# Editing a minibinder against YoeB

The target is the bacterial putative mRNA interferase YoeB.

Target sequence: MKLVWTLSSWDDYEFWQRTDARMVEKINDLIRNAKRTPFAGLGKPEPLKGDMAGYWSRRITAEHRFVYRVSGSGSEQRLEVIQCRFHYQ

Starting binder: SSSEEVNKLLDKAEKEAAKSGDPDKVAEKYADEYAKILGGNPKIREILKEQFKIMIEFALANAQ

Computed backbone of the complex, before any changes:
Amino acid sequence: MKLVWTLSSWDDYEFWQRTDARMVEKINDLIRNAKRTPFAGLGKPEPLKGDMAGYWSRRITAEHRFVYRVSGSGSEQRLEVIQCRFHYQ
Amino acid sequence: SSSEEVNKLLDKAEKEAAKSGDPDKVAEKYADEYAKILGGNPKIREILKEQFKIMIEFALANAQ
């Protein structure tokens, strides 16, 4: 499964790299787990609704969420990270 | 909760797909119900169906 970042989610990840290495490690754990089991496991994965339907969310902390989408098939399957800072609305 | 509703639907779909061997057909059968749980946007129904198929495939792979 390929890992894909949006410009926004990469900015979030760089923010944590500058400010809190523990958050980076938590996000790395979520990525590893989500690549292996995208819809179950670490961080209480749940499907999002409404305008965010098709995306999934895992908890990083009380205040921060890891938002992602799985798409594609076979060797072209992708884990796209949409956000890894703040809570979605 | 919507997470509980999704999990119940997936459990049912996994069992059906395990019997039939056809996750694509099972995802098509439950696509409208899945979309309804998530807020019922008809413009993305096909996207949600294909995601639910991927969900079934992972659930089958994790079954022992």

All structures described here, and the effect of every edit, are inferred from computation rather than measured.

## Ile37Leu

Q: What happens when Ile37, in the binder's second helix, becomes its isomer leucine?

A: Predicted binding is reduced. Ile37 only grazes target Lys49, yet the mutant cannot be placed reliably on the target. So slight a contact does not explain the loss.

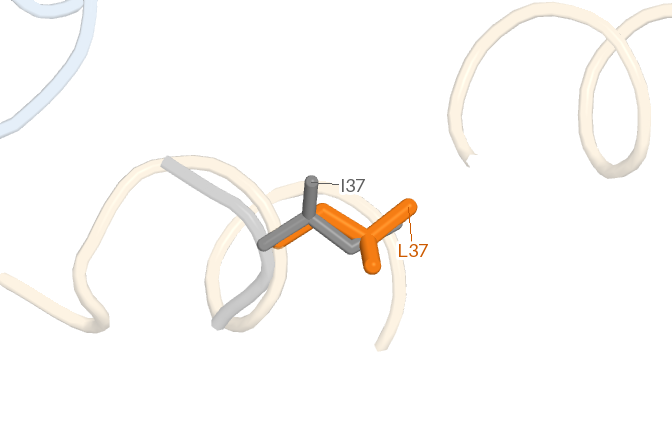
Ile37Leu, with the old side chain gray and the new one orange; target residues, blue in the close-ups, are too distant to appear here. Dashes in these pictures mark polar contacts in a single prediction; the description keeps to bonds found in a majority of the models.

## Ile54Tyr

Q: How does an aromatic ring fare at position 54, in the binder's third helix?

A: The edit is computed to be unfavorable. Ile54 rests against target Phe39, Val70 and Ser71, and with tyrosine no dependable complex emerges. This largely nonpolar patch may lack room for a long, polar-tipped ring.

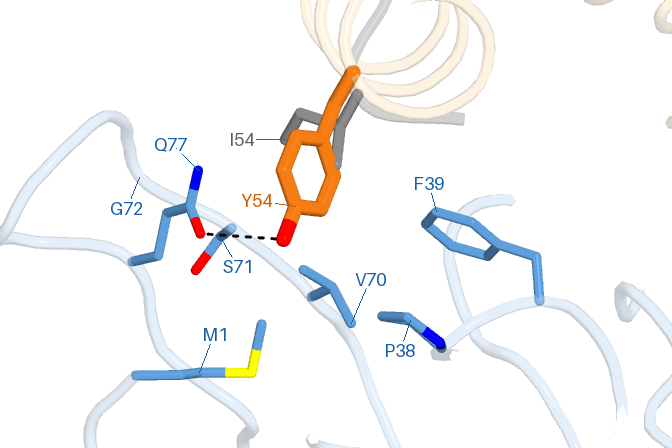
Ile54Tyr among target residues including Phe39, Val70 and Ser71.

## Leu38Ile/Ile54Val

Q: What if binder positions 38 and 54 change shape but stay aliphatic?

A: Predicted binding is weaker. Leu38, in the second helix, lies against target Pro47, Lys49 and Ala53 and shares a backbone hydrogen bond with target Gly50. The mutant's placement is uncertain. Branching near the backbone at 38 or a lost carbon at 54 could each loosen the fit.

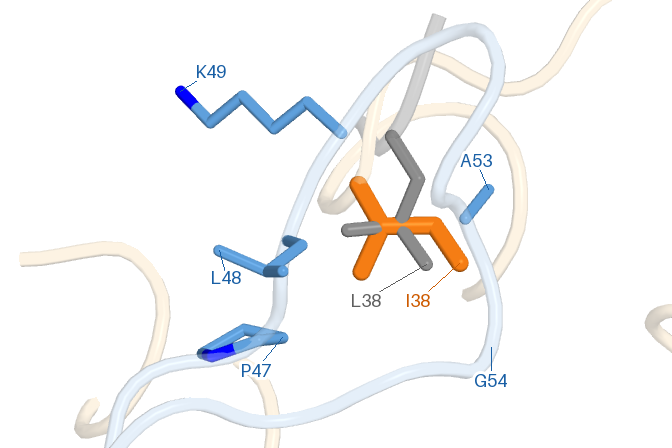
Leu38Ile beside target Pro47, Leu48, Lys49, Ala53 and Gly54.

## Gln51Gly

Q: What follows from removing the side chain of Gln51, in the binder's third helix?

A: The calculation strongly disfavors it. Gln51 sits against target Gly54 and hydrogen-bonds to its backbone, whereas the mutant has no clear binding mode. Glycine cannot reach across in the same way and may also destabilize the helix.

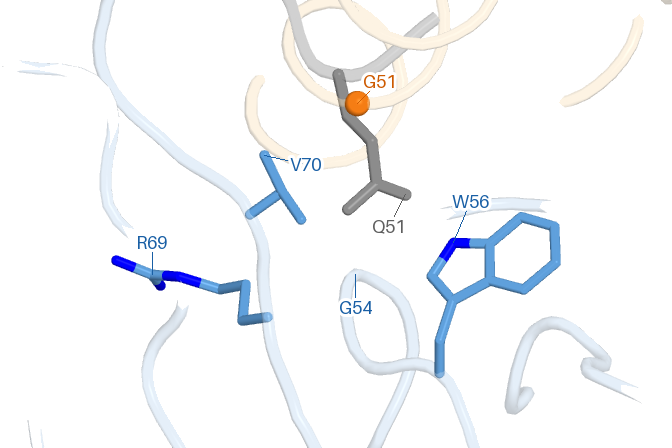
Gln51Gly laid onto the template's pose, with target Gly54, Trp56, Arg69 and Val70.

## Leu48Asn

Q: Binder Leu48, also in the third helix, becomes polar asparagine. What is the effect?

A: Predicted binding is much weaker. Leu48 only brushes target Ala53 and Gly54, so its contacts hardly account for the mutant's lack of a reliable pose. Perhaps leucine supports the binder's own fold, as asparagine is a poorer helix former.

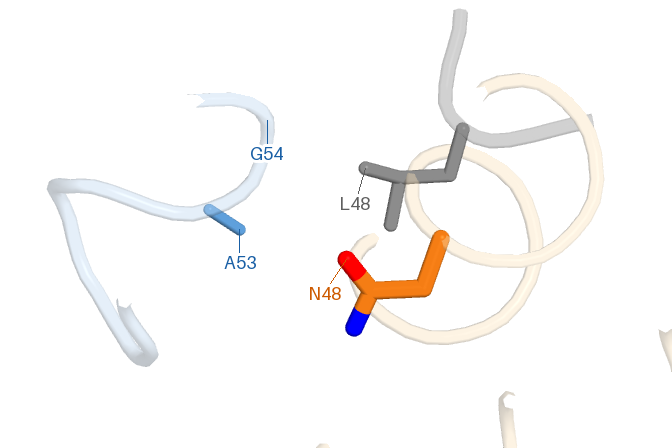
Leu48Asn near target Ala53 and Gly54.

## Ser2Asn/Leu38Ala

Q: How does the binder respond to asparagine at the start of its first helix and alanine at 38?

A: The pair is computed to be highly unfavorable. Ser2 and Leu38 both contact target Lys49 in the template, and the mutant finds no convincing position. Alanine probably gives up much of leucine's nonpolar packing, though the two edits cannot be separated.

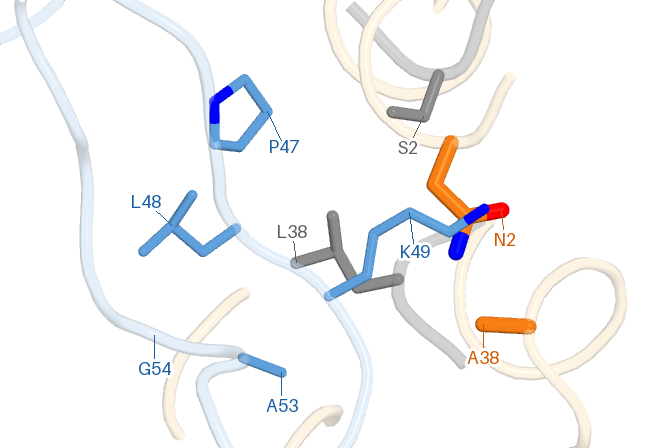
Ser2Asn/Leu38Ala laid onto the template's pose, near target Pro47, Lys49 and Ala53.

## Ile54Leu/Phe58Tyr

Q: What comes of leucine at 54 and an added hydroxyl at 58, a turn apart on the binder's third helix?

A: Predicted binding is greatly improved, and this mutant becomes the template. Leu54 keeps isoleucine's partners, target Phe39, Val70 and Ser71. Tyr58 still lies on target Pro38 and Phe39, but trades target Met1 for packing and a hydrogen bond with target Gln77. Binder Gln51 also gains contact with target Phe39. Adding a polar bond while keeping the ring is a plausible cause, although this mutant alone cannot apportion credit.

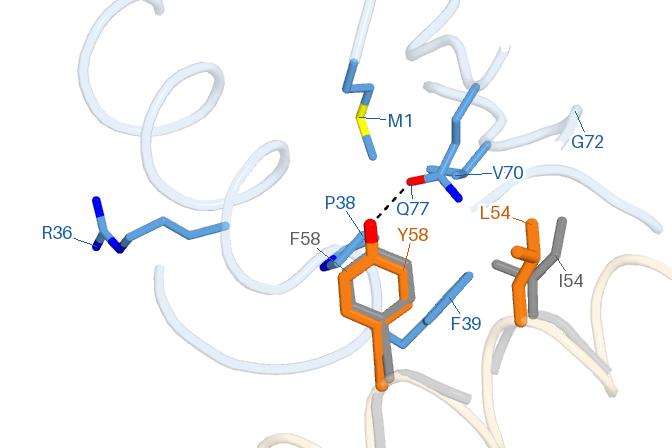
Ile54Leu/Phe58Tyr with target residues including Pro38, Phe39, Val70 and Gln77.

## Gly40Ile/Gln51Lys

Q: What if the binder's loop residue Gly40 gains a branched side chain while position 51 gains a charge?

A: Predicted binding is sharply reduced, and no trustworthy pose remains. In the new template, Gln51 hydrogen-bonds to both target Trp56 and the backbone of target Gly54. Its amide can donate and accept, whereas lysine's side chain only donates. Gly40 merely skims target Gly50 and Ala53, but isoleucine could strain the loop, so either edit may be responsible.

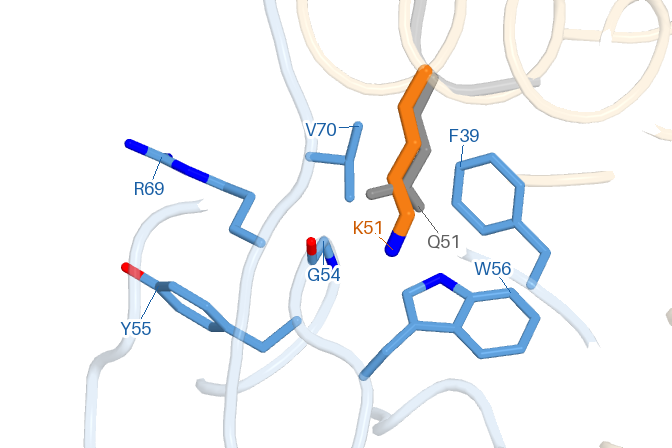
Gln51Lys laid onto the template's pose, near target Phe39, Gly54 and Trp56.

## Ile37Val/Leu48Met

Q: How do two nonpolar swaps, at binder positions 37 and 48, turn out?

A: They are disfavored by the calculation, and the binder adopts a different pose. Val37 has no consistent partner, where Ile37 grazes target Lys49. Met48 meets target Gln17 instead of Leu48's neighbors, target Ala53 and Gly54. That new contact probably reflects the changed pose more than a better fit.

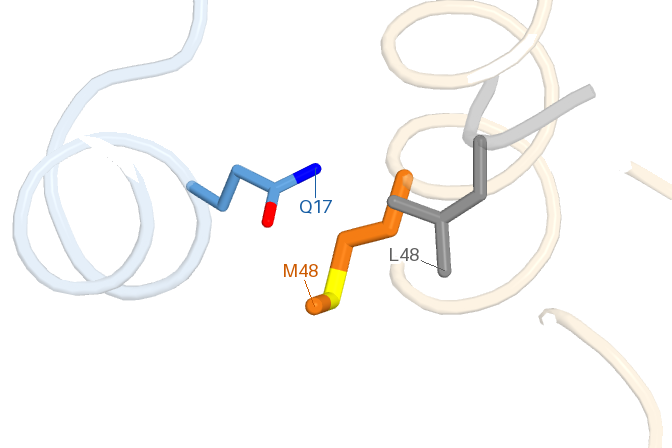
Leu48Met beside target Gln17, with the old binder laid onto the new pose.

## Leu38Phe

Q: What does a larger, aromatic side chain do at binder position 38?

A: It is computed to be very unfavorable. Phe38 keeps target Pro47 and Ala53 and adds target Leu48 and Lys49, but the backbone hydrogen bond to target Gly50 disappears. The ring may hold the two backbones apart, at a cost that extra packing does not repay.

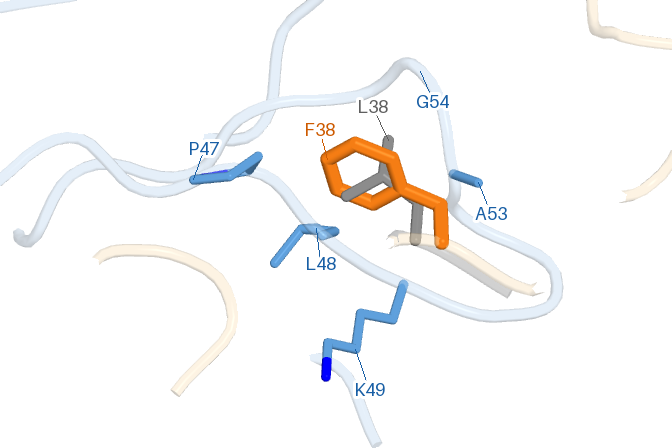
Leu38Phe with target Pro47, Leu48, Lys49, Ala53 and Gly54.

## Gly39Pro

Q: Gly39, in the loop after the binder's second helix, becomes proline. What results?

A: Predicted binding is far weaker. Gly39 lightly touches target Gly50; in the mutant the binder sits differently and Pro39 has no lasting contact. Proline restricts the backbone and may distort the turn next to Leu38.

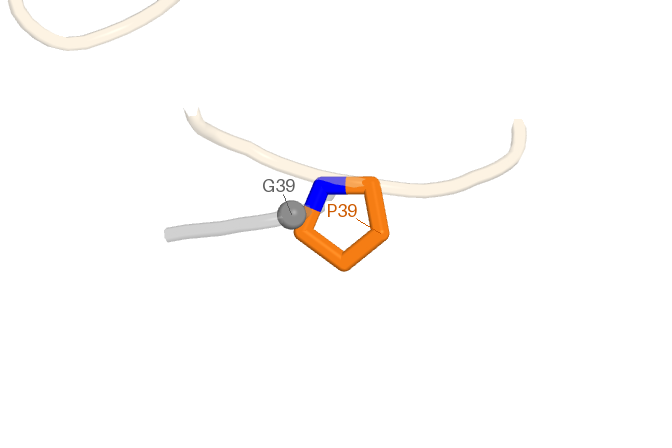
Gly39Pro, with the old binder laid onto the new pose and no target residue close enough to draw.

## Leu38Val/Tyr58Phe

Q: What happens when binder position 38 shrinks to valine and 58 returns to phenylalanine?

A: The mutant is heavily disfavored by the calculation and has no well-defined placement. Phenylalanine lacks the hydroxyl for bonding to target Gln77, and valine has less reach toward target Pro47 and Ala53. Both losses may contribute.

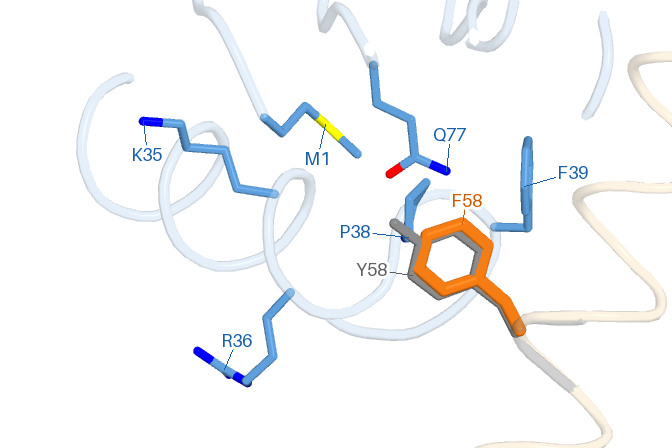
Tyr58Phe among target residues including Pro38, Phe39 and Gln77.

## Ser3Lys/Tyr34Leu

Q: How does the binder fare with lysine at 3 in its first helix and leucine at 34 in its second?

A: Predicted binding is greatly reduced. Lys3 turns serine's faint contact with target Glu46 and Pro47 into packing and hydrogen-bonds to the backbone of target Pro45. Leu34 loses tyrosine's light touch on target Trp56.

Elsewhere, target Ala53 now meets binder Leu48 instead of Leu38, and binder Gln51 shifts a hydrogen bond from the backbone of target Gly54 to that of Val70. The local gains seem to be outweighed by this disturbance of central contacts.

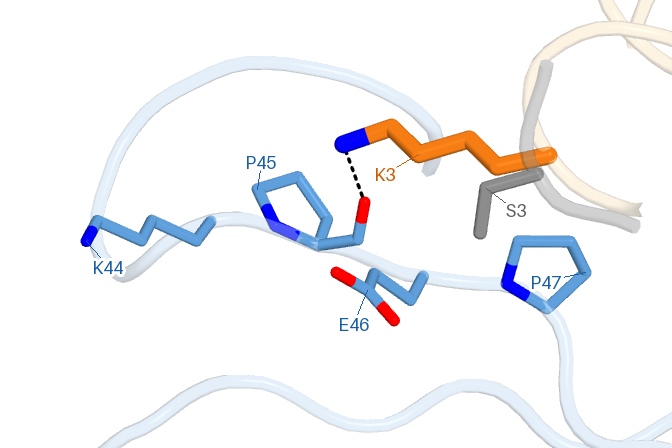
Ser3Lys beside target Lys44, Pro45, Glu46 and Pro47.

## Ile37Met

Q: What about unbranched, flexible methionine at binder position 37?

A: The edit is computed to be strongly unfavorable, leaving the pose unresolved. Again, Ile37's glancing contact with target Lys49 offers little explanation. Since leucine also loses ground, isoleucine's particular shape may matter.

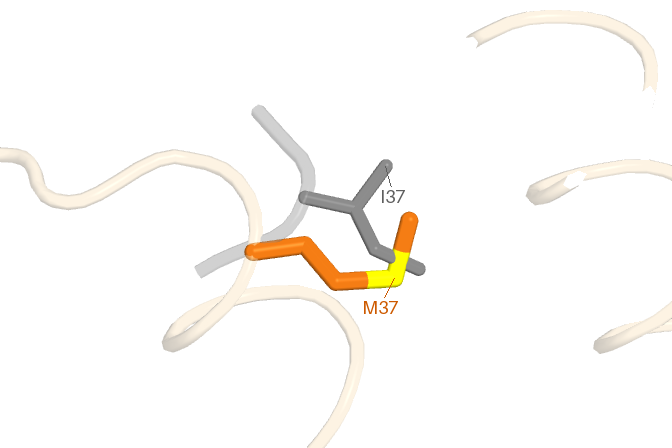
Ile37Met laid onto the template's pose, with no target residue near enough to show.

## Ser2Thr

Q: What does one extra methyl group do at binder position 2?

A: Predicted binding is stronger, and Thr2 is carried into the template. Like serine, it rests against target Lys49, so no new partner explains the gain. The methyl may fit more snugly along the nonpolar stretch of the lysine side chain.

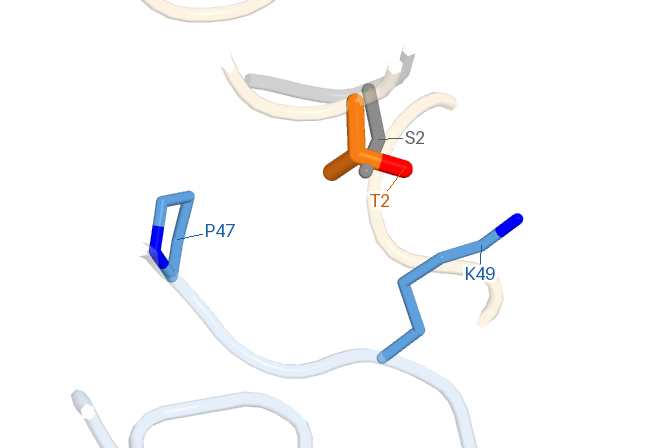
Ser2Thr with target Pro47 and Lys49.

## Gly40Tyr/Gln51Asn

Q: What if the binder takes tyrosine at loop position 40 and a shorter amide at 51?

A: Predicted binding is much reduced. Tyr40 finds no stable partner, where glycine skims target Gly50 and Ala53. Asn51 only brushes target Phe39, Gly54 and Val70, without glutamine's hydrogen bonds, while binder Leu48 settles against target Ala53. The shorter amide probably cannot span the gap, though the loop edit may share the blame.

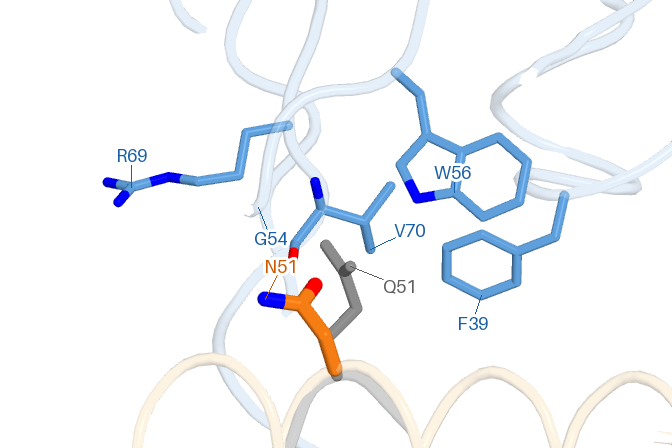
Gln51Asn with target Phe39, Gly54, Trp56, Arg69 and Val70.

## Leu54Ile

Q: What happens when binder position 54 returns to isoleucine while Tyr58 stays?

A: Predicted binding is essentially unchanged, and the template keeps Leu54. Both isomers contact target Phe39, Val70 and Ser71. This suggests that Phe58Tyr supplies most of the gain from Ile54Leu/Phe58Tyr.

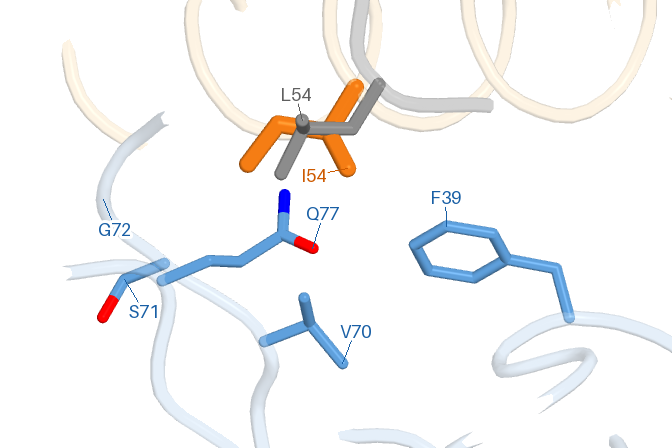
Leu54Ile near target Phe39, Val70, Ser71, Gly72 and Gln77.

## The final design and what YoeB wants

The best design is Ser2Thr/Ile54Leu/Phe58Tyr, with a confidently modelled interface and far stronger predicted binding than the start.

Final binder: STSEEVNKLLDKAEKEAAKSGDPDKVAEKYADEYAKILGGNPKIREILKEQFKLMIEYALANAQ

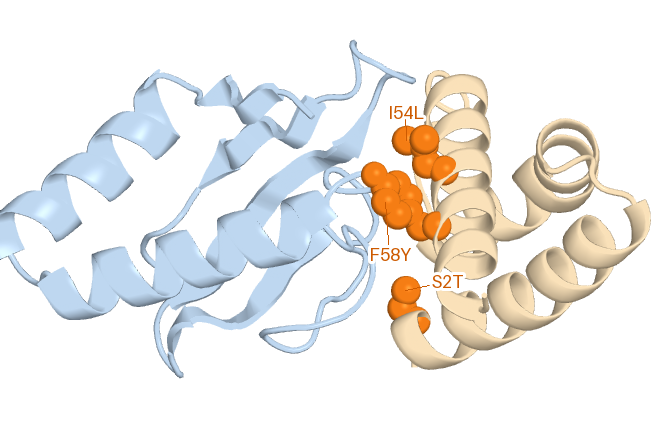
The final complex, with the target pale blue, the binder pale orange and side chains that differ from the start as orange spheres.

The predictions favor a third helix that gathers around target Phe39. Binder position 51 suits glutamine, whose amide reaches target Trp56 and the Gly54 backbone. Position 54 takes leucine or isoleucine, but tyrosine is disfavored. Met55, never edited, covers target Phe39 and Trp56. Position 58 prefers tyrosine, with its ring on target Pro38 and Phe39 and a hydrogen bond to Gln77.

At the target loop from Pro47 to Ala53, the predictions favor binder Leu38, which combines nonpolar packing with a backbone bond to target Gly50, and Thr2 against target Lys49. Binder Val6 and Ile44, both unedited, add contacts with target Pro47 and Ala53 respectively.

The calculations argue against an aromatic ring at binder position 38, proline at 39 and replacement of Ile37 or Leu48, however lightly those two touch the target. Bulky residues at 40 are suspect too, though they appear only alongside edits at 51. Above all, extra contacts are disfavored when they come at the cost of the hydrogen bonds made by Leu38 and Gln51.